Biochemist: The target is an NAD-dependent epimerase/dehydratase domain-containing protein from Pseudomonadota: MTQQRIALVLGATGGIGGEVARALAARGWQVRALHRRPDALARRDARFEWRQGDAMRRADVLAAAEGAALIVHAVNPPGYRDWDKLVLPMIDNSIAAARASGARIVLPGTVYNFGPDAFPILSETSPQRPRTRKGAIRAELEQRLRVAAADGVRALVVRAGDFFGPGAASNWFAGGLVKPGKPLRAVTYPGQAGIGHQWAYVPDVAETMLRLIEQDARLPAFAVYHMRGHWDADGKTMIDAVRRASGRADLRVRAFAWWLLPLLAPFSTLLREVREMRYLWQQPLRMDNAALVQMLGEEPHTDWDDAVSSTLKSLHCLQQA

The starting minibinder is: GKTKEYAILKSNGGIFPDIVKIYDDDSDDDEDAIVKFALENEDGKIYYFTINAKKRTILKVTQ

Predicted complex (target, then binder):
């Protein structure tokens, strides 16, 4: 009797969490997915063993992690809401569960850990002087993983650019540049011509994580890798890919109204939190993937046109008006 | 003076709001800088704004 390896996924209904969960299942892992209300999800998706529970409740995470070799920590409070109250307790619960089970924690990282002093090219060892409170929280999260790794709790962090892809409906691409479910009439762009921006296709991020997981014996206790992803060197590559994938060479580009956000910030937490992120669009920022390539031989990468076309189809943005 | 289009901005529950175009006018008339819109925030509260988009100031906010 061959015993199937168990992976606990927190955030399996999210974009990256769902993609990692599916990739694990496709490779023969028994995927256990923690969710507060799993009943309807279990009927729609039988690939996962759905467990009722809350990532904020330590006992729930400990119970769900029994026998697990991996804990994929892909939970994040939506709309940047209550990060100061939720982000750190959730990772503490995953650390406690990993300590009890022996599982490696797998974390989708962010670039928020870094400030402009480290731009334009980030390595895994670049200084981390975050500009924002959200960045400080993410840096503290990773510091807790580093401390736990010194005490035997293994972790893998994969950092990537701004997400786009199937199933990822609320990010700079989906909801920022294009509107899910709406025909394309224009593209709203937060950056400026000549200022590069790094994107990350979610299926490539998930594939990268899976290939690193398959190298577990070669990973240090606290393993961190940066992805290059989809580098748009001049602020035009993504826009041009959207034009090609839609067949609409005439799509106008509208500026994102950054100037309005300070006026609205007192009245909306979401808009206040989005305002803080402007610095990511005001100067070029990309990650160097040399360590990843050394470990894997290559970085998994879907062609720009395939990635953008698949994303727009999944978001239902290709219907003609 | 003329006022700009009235629009409702809604939180979509994700990390990015539905931000509609508030001001995209190449008019050089000061009266065309007045924009009215509503913001529905993540708690369901609705605020009605009158702003001067040229000076980038709030003229009036009501609920």
């Amino acid at each position: 009797m061959t015993q199937q390896r168990i992976a606990l996924v927190l955030g399996a209904t999210g974009g990256i969490g769902g993609e990692v969960a599916r990739a694990l299942a496709a490779r023969g892992w028994q995927v256990r997915a923690l969710h507060r209300r799993p009943d309807a999800l279990a009927r729609r998706d039988a690939r996962f063993e759905w467990r009722q529970g809350d990532a904020m409740r330590r006992a729930d995470v400990l119970a769900a992690a029994e026998g697990a070799a991996l804990i994929v920590h892909a939970v994040n409070p939506p709309g940047y809401r209550d990060w100061d109250k939720l982000v750190l307790p959730m990772i503490d619960n995953s650390i406690a569960a990993a300590r009890a089970s022996g599982a490696r924690i797998v974390l989708p990282g962010t670039v928020y850990n870094f400030g402009p002093d480290a731009f334009p090219i980030l390595s895994e060892t670049s200084p981390q002087r975050p500009r924002t409170r959200k960045g400080a929280i993410r840096a503290e999260l990773e510091q807790r993983l580093r401390v736990a790794a010194a005490d035997g709790v293994r972790a893998l962090v994969v950092r990537a650019g701004d997400f786009f892809g199937p199933g990822a409906a609320s990010n700079w691409f989906a909801g920022g540049l294009v509107k899910p479910g709406k025909p394309l009439r224009a593209v709203t762009y937060p950056g400026q011509a000549g200022i590069g921006h790094q994107w990350a296709y979610v299926p490539d991020v998930a594939e990268t994580m899976l290939r690193l997981i398959e190298q577990d014996a070669r990973l240090p206790a606290f393993a961190v890798y940066h992805m290059r992803g989809h580098w748009d060197a001049d602020g035009k590559t993504m826009i041009d890919a959207v034009r090609r994938a839609s067949g609409r060479a005439d799509l106008r580009v509208r500026a994102f109204a950054w100037w309005l956000l300070p006026l609205l910030a007192p009245f909306s937490t979401l808009l206040r939190e989005v305002r803080e992120m402007r610095y990511l669009w005001q100067q070029p920022l990309r990650m160097d993937n040399a360590a990843l390539v050394q470990m894997l031989g290559e970085e998994p990468h879907t062609d720009w046109d395939d990635a953008v076309s698949s994303t727009l189809k999944s978001l239902h943005c290709l219907q003609q008006a | 003076g003329k006022t700009k289009e009235y629009a409702i901005l809604k939180s979509n529950g994700g990390i990015f709001p539905d931000i509609v175009k508030i001001y995209d006018d190449d008019s050089d008339d000061d009266e065309d800088a007045i924009v009215k819109f509503a913001l529905e925030n993540e708690d369901g509260k609705i605020y009605y704004f009158t702003i001067n988009a040229k000076k980038r100031t709030i003229l009036k906010v009501t609920q």

Structural biologist: All structures and binding effects here are computed, and would need experiments to confirm them.

Biochemist: What is the expected effect of the binder substitutions L9N/K10F/N12V/K21L?

Structural biologist: They are expected to enhance binding, making this the best design so far. In strand 1, K10 has no steady contact, whereas F10 rests against target W172, G175, L270 and V274, with a backbone hydrogen bond to G175. N9 reaches target K179, V12 meets target P78, G79 and L270, and L21 in strand 2 finds target W259. The binder shifts, and its E5 gains salt bridges to target R252 and R254. Burying hydrophobic surface probably helps, though no substitution is isolated.

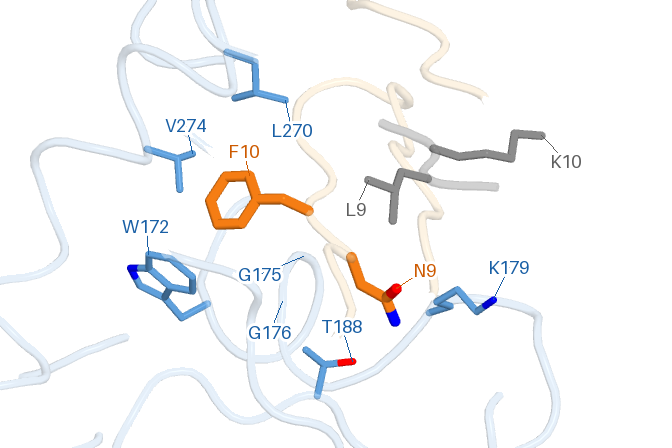
L9N/K10F near target W172, G175 and K179, with the old binder overlaid on the new pose, old side chains gray, new ones orange and target residues blue. Throughout, dashed lines are the polar contacts of just the one model drawn; the text goes by what most predictions agree on, which may be fewer bonds.

Biochemist: Would F10P/F16R/L39E/I58L raise or lower binding relative to that design?

Structural biologist: Lower it sharply, the predictions say. P10 touches only target G175 and lacks the backbone hydrogen bond, for which proline has no NH to offer. In strand 3, E39 only grazes target L271, where a charge probably suits less well than leucine.

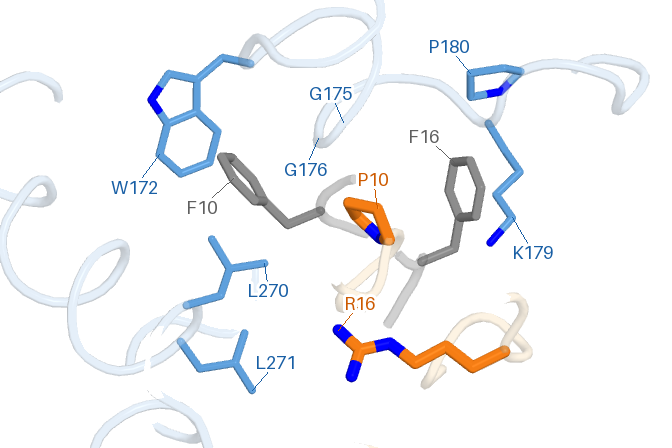
F10P/F16R near target W172, G175, K179 and P180.

Biochemist: Does E5N/N9Y/F10W/R56V cost us any binding?

Structural biologist: Yes, predicted binding falls. The binder moves, N5 loses the salt bridges, and W10 lies against target F256 and L271 instead. Tryptophan may be too bulky for phenylalanine's site.

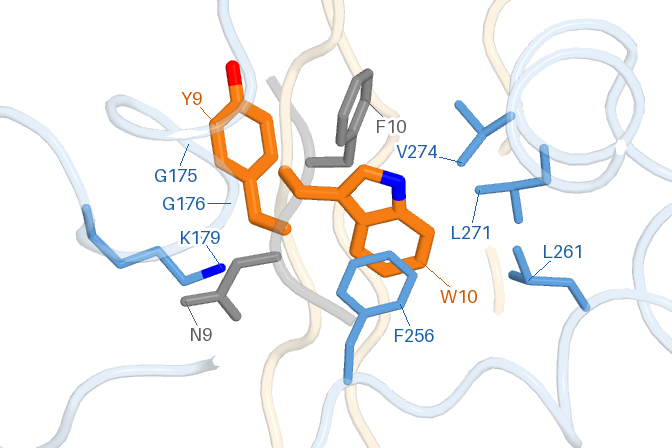
N9Y/F10W near target K179, F256 and L271.

Biochemist: What should we expect from N9L/V12D/I15Y/Y47F?

Structural biologist: Little change in predicted binding, so it isn't carried forward. L9 spreads onto target G175, G176 and V178, while D12 gives up target L270 and hydrogen-bonds to the backbone of target G79. In strand 4, F47 still meets target F267, suggesting the tyrosine hydroxyl is dispensable.

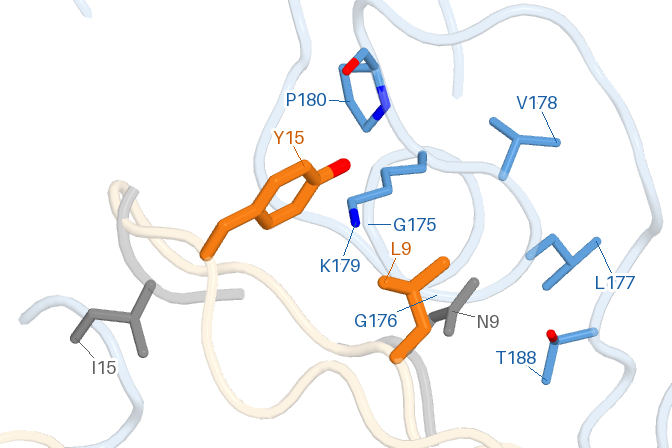
N9L/I15Y near target G175, G176, V178 and K179.

Biochemist: Would A7P/I8M/F16P/F49Y strengthen or weaken binding?

Structural biologist: Most likely weaken it greatly, and no reliable pose is predicted. In the best design so far, A7 pairs its backbone with target A255 and A257, and I8 nestles among target F256, A257, L260 and L261. Proline could disrupt that pairing, but there are no trustworthy new contacts to check.

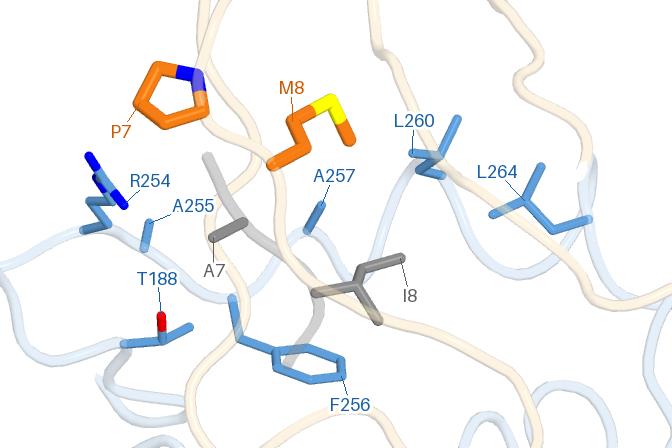
A7P/I8M overlaid on the earlier pose, near target A255, F256 and A257.

Biochemist: Is there a binding cost to Y6D/N9H/F10L/D18E?

Structural biologist: Yes, a loss is predicted. Y6 lies against target A255, A257 and W259, but in the shifted candidate D6, H9 and L10 have no steady contacts. E18 in strand 2 also lacks D18's salt bridge to target K179. Removing the aromatic rings may loosen strand 1.

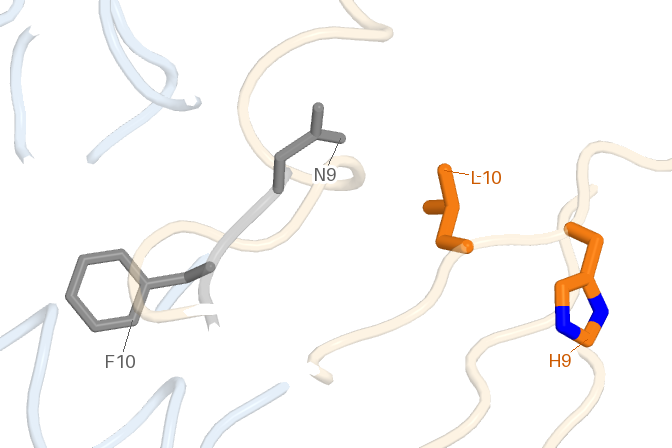
N9H/F10L, with the old binder overlaid on the new pose and no target residue close enough to draw.

Biochemist: How is F10Y/V20I/T57A/I58A expected to affect binding?

Structural biologist: It is expected to diminish it. Y10 keeps most of phenylalanine's contacts but loses target L270, and binder N9 and D18 no longer pack against target K179. The hydroxyl may suit this nonpolar site poorly, and A58 in strand 5 offers target L263 less surface.

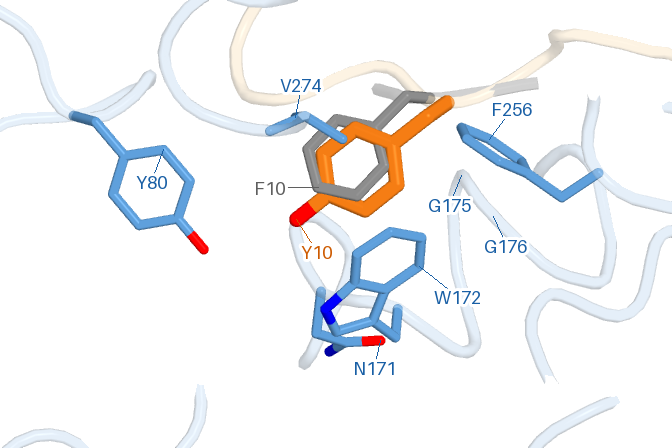
F10Y near target W172, G175 and V274.

Biochemist: Would F10H/I19V/L39A/N41Q raise or lower binding?

Structural biologist: Lower it substantially, by prediction, with no dependable pose to explain why. Histidine is more polar than F10, and alanine shortens the side chain covering target L271, so weaker hydrophobic packing is plausible.

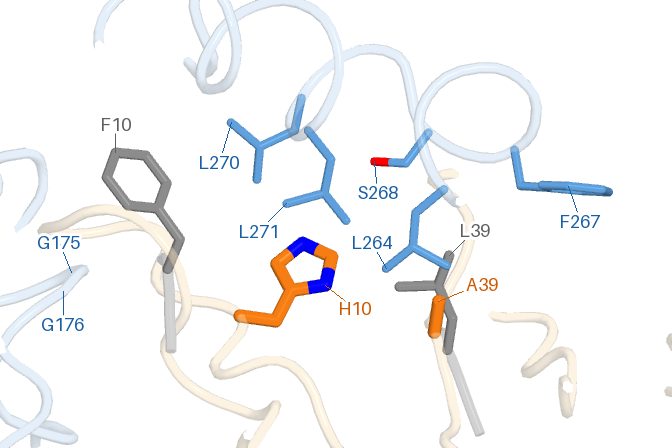
F10H/L39A overlaid on the earlier pose, near target G175, L270 and L271.

Biochemist: Does F10W/L39P/D43N/F49H cost us anything?

Structural biologist: Yes, a great deal of predicted binding, and the binder's placement is uncertain. Proline may distort strand 3, while histidine puts polarity where F49 covers target L264 and F267. Both explanations rest on the old structure alone.

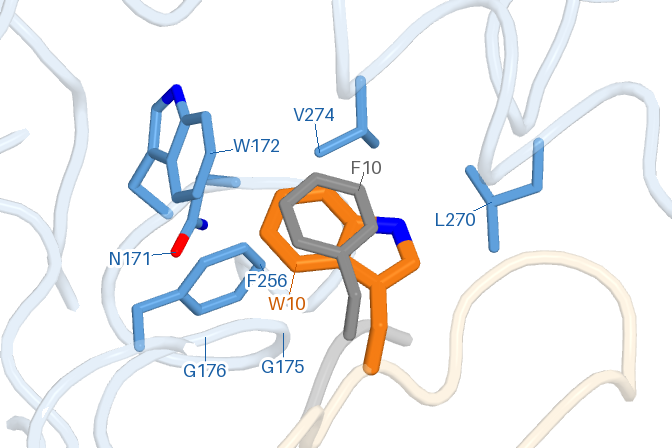
F10W near target W172, G175 and V274.

Biochemist: What is the expected effect of E5K/F37L/F49L/R56M?

Structural biologist: Binding is expected to weaken. Lysine replaces a glutamate facing target R252 and R254, and the salt bridges vanish as the binder shifts. L37 and L49 both lose target L264, which the phenylalanines reach. Charge reversal and smaller side chains could each contribute.

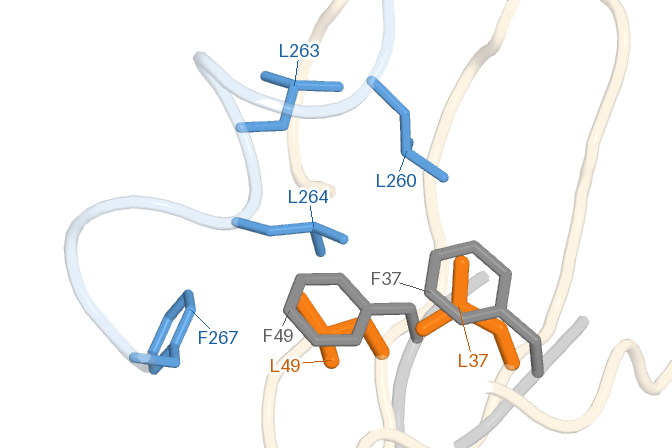
F37L/F49L near target L260, L264 and F267.

Biochemist: Would N9E/V12D/Y23S/E42D move binding up or down?

Structural biologist: Down, according to the prediction. E9, D12 and D42 form salt bridges with target R254, K182 and R81, respectively, but in a shifted pose. Binder E5 lets go of target R254 and A255, and loop residue 42 loses its hydrogen bonds to target S268, T269 and L270. The new charge pairs apparently don't compensate.

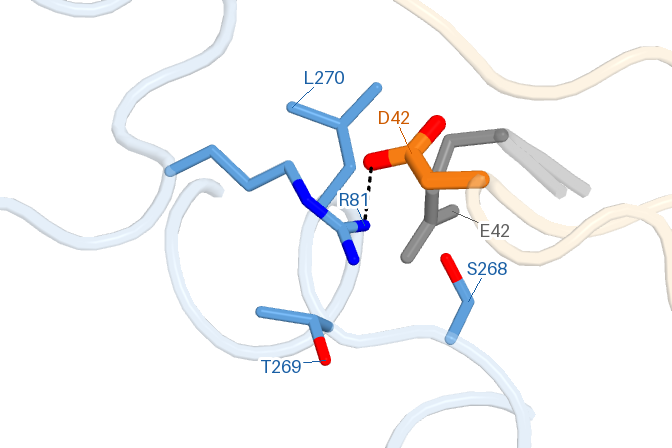
E42D near target R81, S268, T269 and L270.

Biochemist: Do we give up any binding with E5A/G13Y/D43S/F49Y?

Structural biologist: Yes, the predicted loss is large. Y13 gains contact with target P78 and G79, but A5 cannot form salt bridges, binder F10 loses target L270, and binder V12 loses target P78. Y49 keeps phenylalanine's partners. The loop may need glycine's flexibility, though the contacts don't fully explain so large a drop.

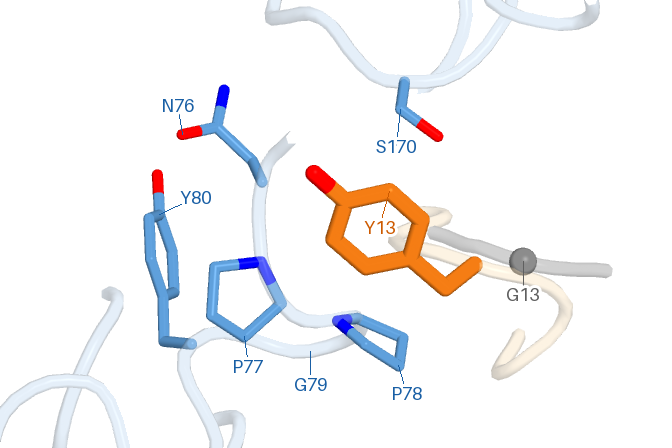
G13Y near target P78, G79 and S170.

Biochemist: What should E5Q/I8Y/N9Y/F10S do to binding?

Structural biologist: It is expected to diminish it. The binder repositions, none of the substituted residues holds a steady contact, and its Y6 leaves target A255, A257 and W259. Strand 1 seems to disengage when its charged and hydrophobic anchors change together.

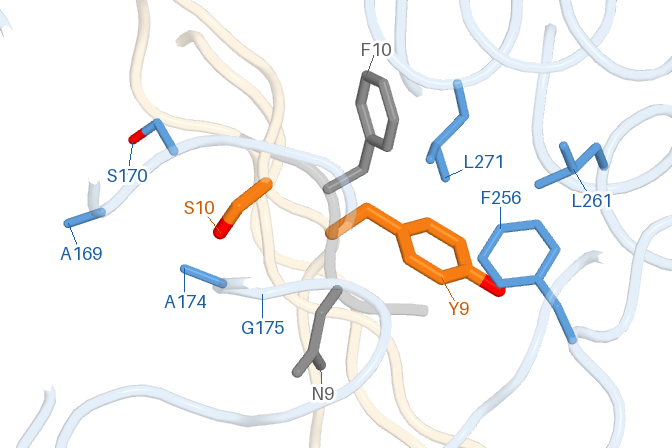
N9Y/F10S near target G175, F256 and L271, with the old binder overlaid on the new pose.

Biochemist: Would F16I/P17V/I22K/I51L raise or lower binding?

Structural biologist: Raise it, the prediction says, so this becomes the best design so far. In strand 2, V17 meets target L271 where proline meets L270, I16 gives up target P180, and position 22 still has no steady contact. L51 leaves target W259 and only brushes L260 and L263. Binder V12 and G13 gain contacts with target S170, although E5 and E42 lose hydrogen bonds to target A255 and S268, respectively. Valine may suit the strand better than proline, but these mixed changes don't settle the cause.

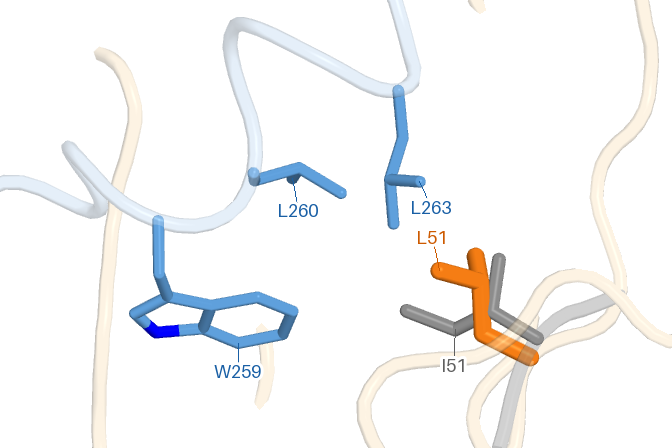
I51L near target W259, L260 and L263.

Biochemist: Against that design, does E5Q/A7I/I15L/L21Y cost any binding?

Structural biologist: Yes, predicted binding drops steeply. Q5 loses the salt bridge to target R252, I7 lacks alanine's backbone pairing with target A255 and A257, and Y21 leaves target W259 as the binder shifts. Position 7 may have room only for a small side chain.

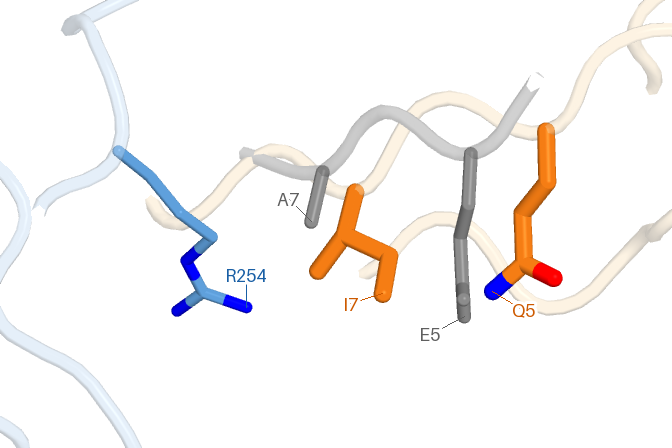
E5Q/A7I near target R254, with the old binder overlaid on the new pose.

Biochemist: What is the expected effect of S11K/V12D/E42D/K55T?

Structural biologist: Essentially none is expected, so it isn't kept. K11 preserves the backbone hydrogen bond to target G175. D12 trades target L270 for hydrogen bonds to G79 and S170, while D42 stays beside target T269 and adds a salt bridge to R81. These exchanges may roughly cancel, and position 55 has no steady contact either way.

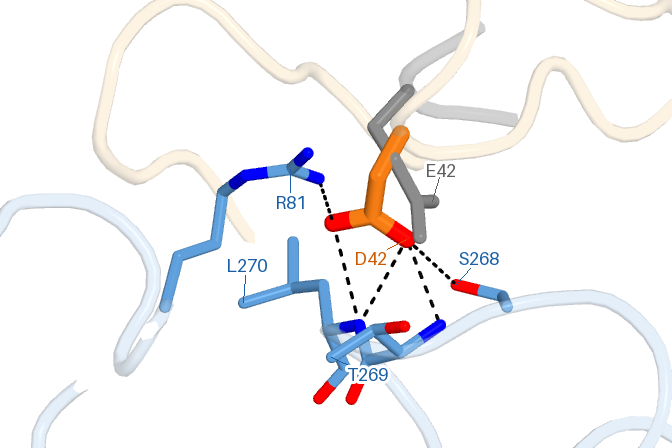
E42D beside target R81, S268, T269 and L270.

Biochemist: Which design comes out best overall?

Structural biologist: The one combining L9N/K10F/N12V/K21L with F16I/P17V/I22K/I51L, predicted to bind far better than the start, with a confidently modelled interface: GKTKEYAINFSVGGIIVDIVLKYDDDSDDDEDAIVKFALENEDGKIYYFTLNAKKRTILKVTQ

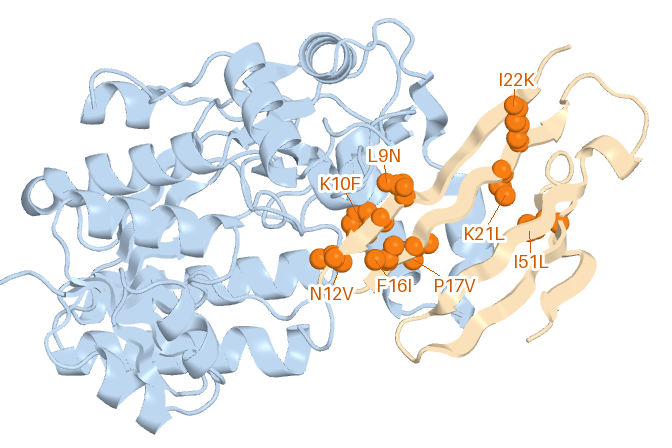
The final complex, with the target pale blue, the binder pale orange and side chains that differ from the start as orange spheres.

Biochemist: What does this target want from a binder?

Structural biologist: The predictions favor a well-anchored strand 1: acidic E5 beside target R252, aromatic Y6 against target W259, small A7 pairing with the target backbone, and hydrophobic I8 near target F256. They favor F10 against target W172, L270 and V274; every candidate replacing that phenylalanine fares worse, though always with other substitutions present.

They also favor hydrophobic cover for the target's helical surface from W259 to L271, supplied by binder V17, L21, F37, L39, Y47, F49 and I58, with an acidic residue at 42 hydrogen-bonding to target T269. Binder positions 9, 11 and 12 appear more tolerant. Because substitutions come in groups, the cautions are inferences: avoid new prolines in the strands, bulk at 7 or 13, losing the negative charge at 5, and smaller or more polar side chains at 10, 39 and 49.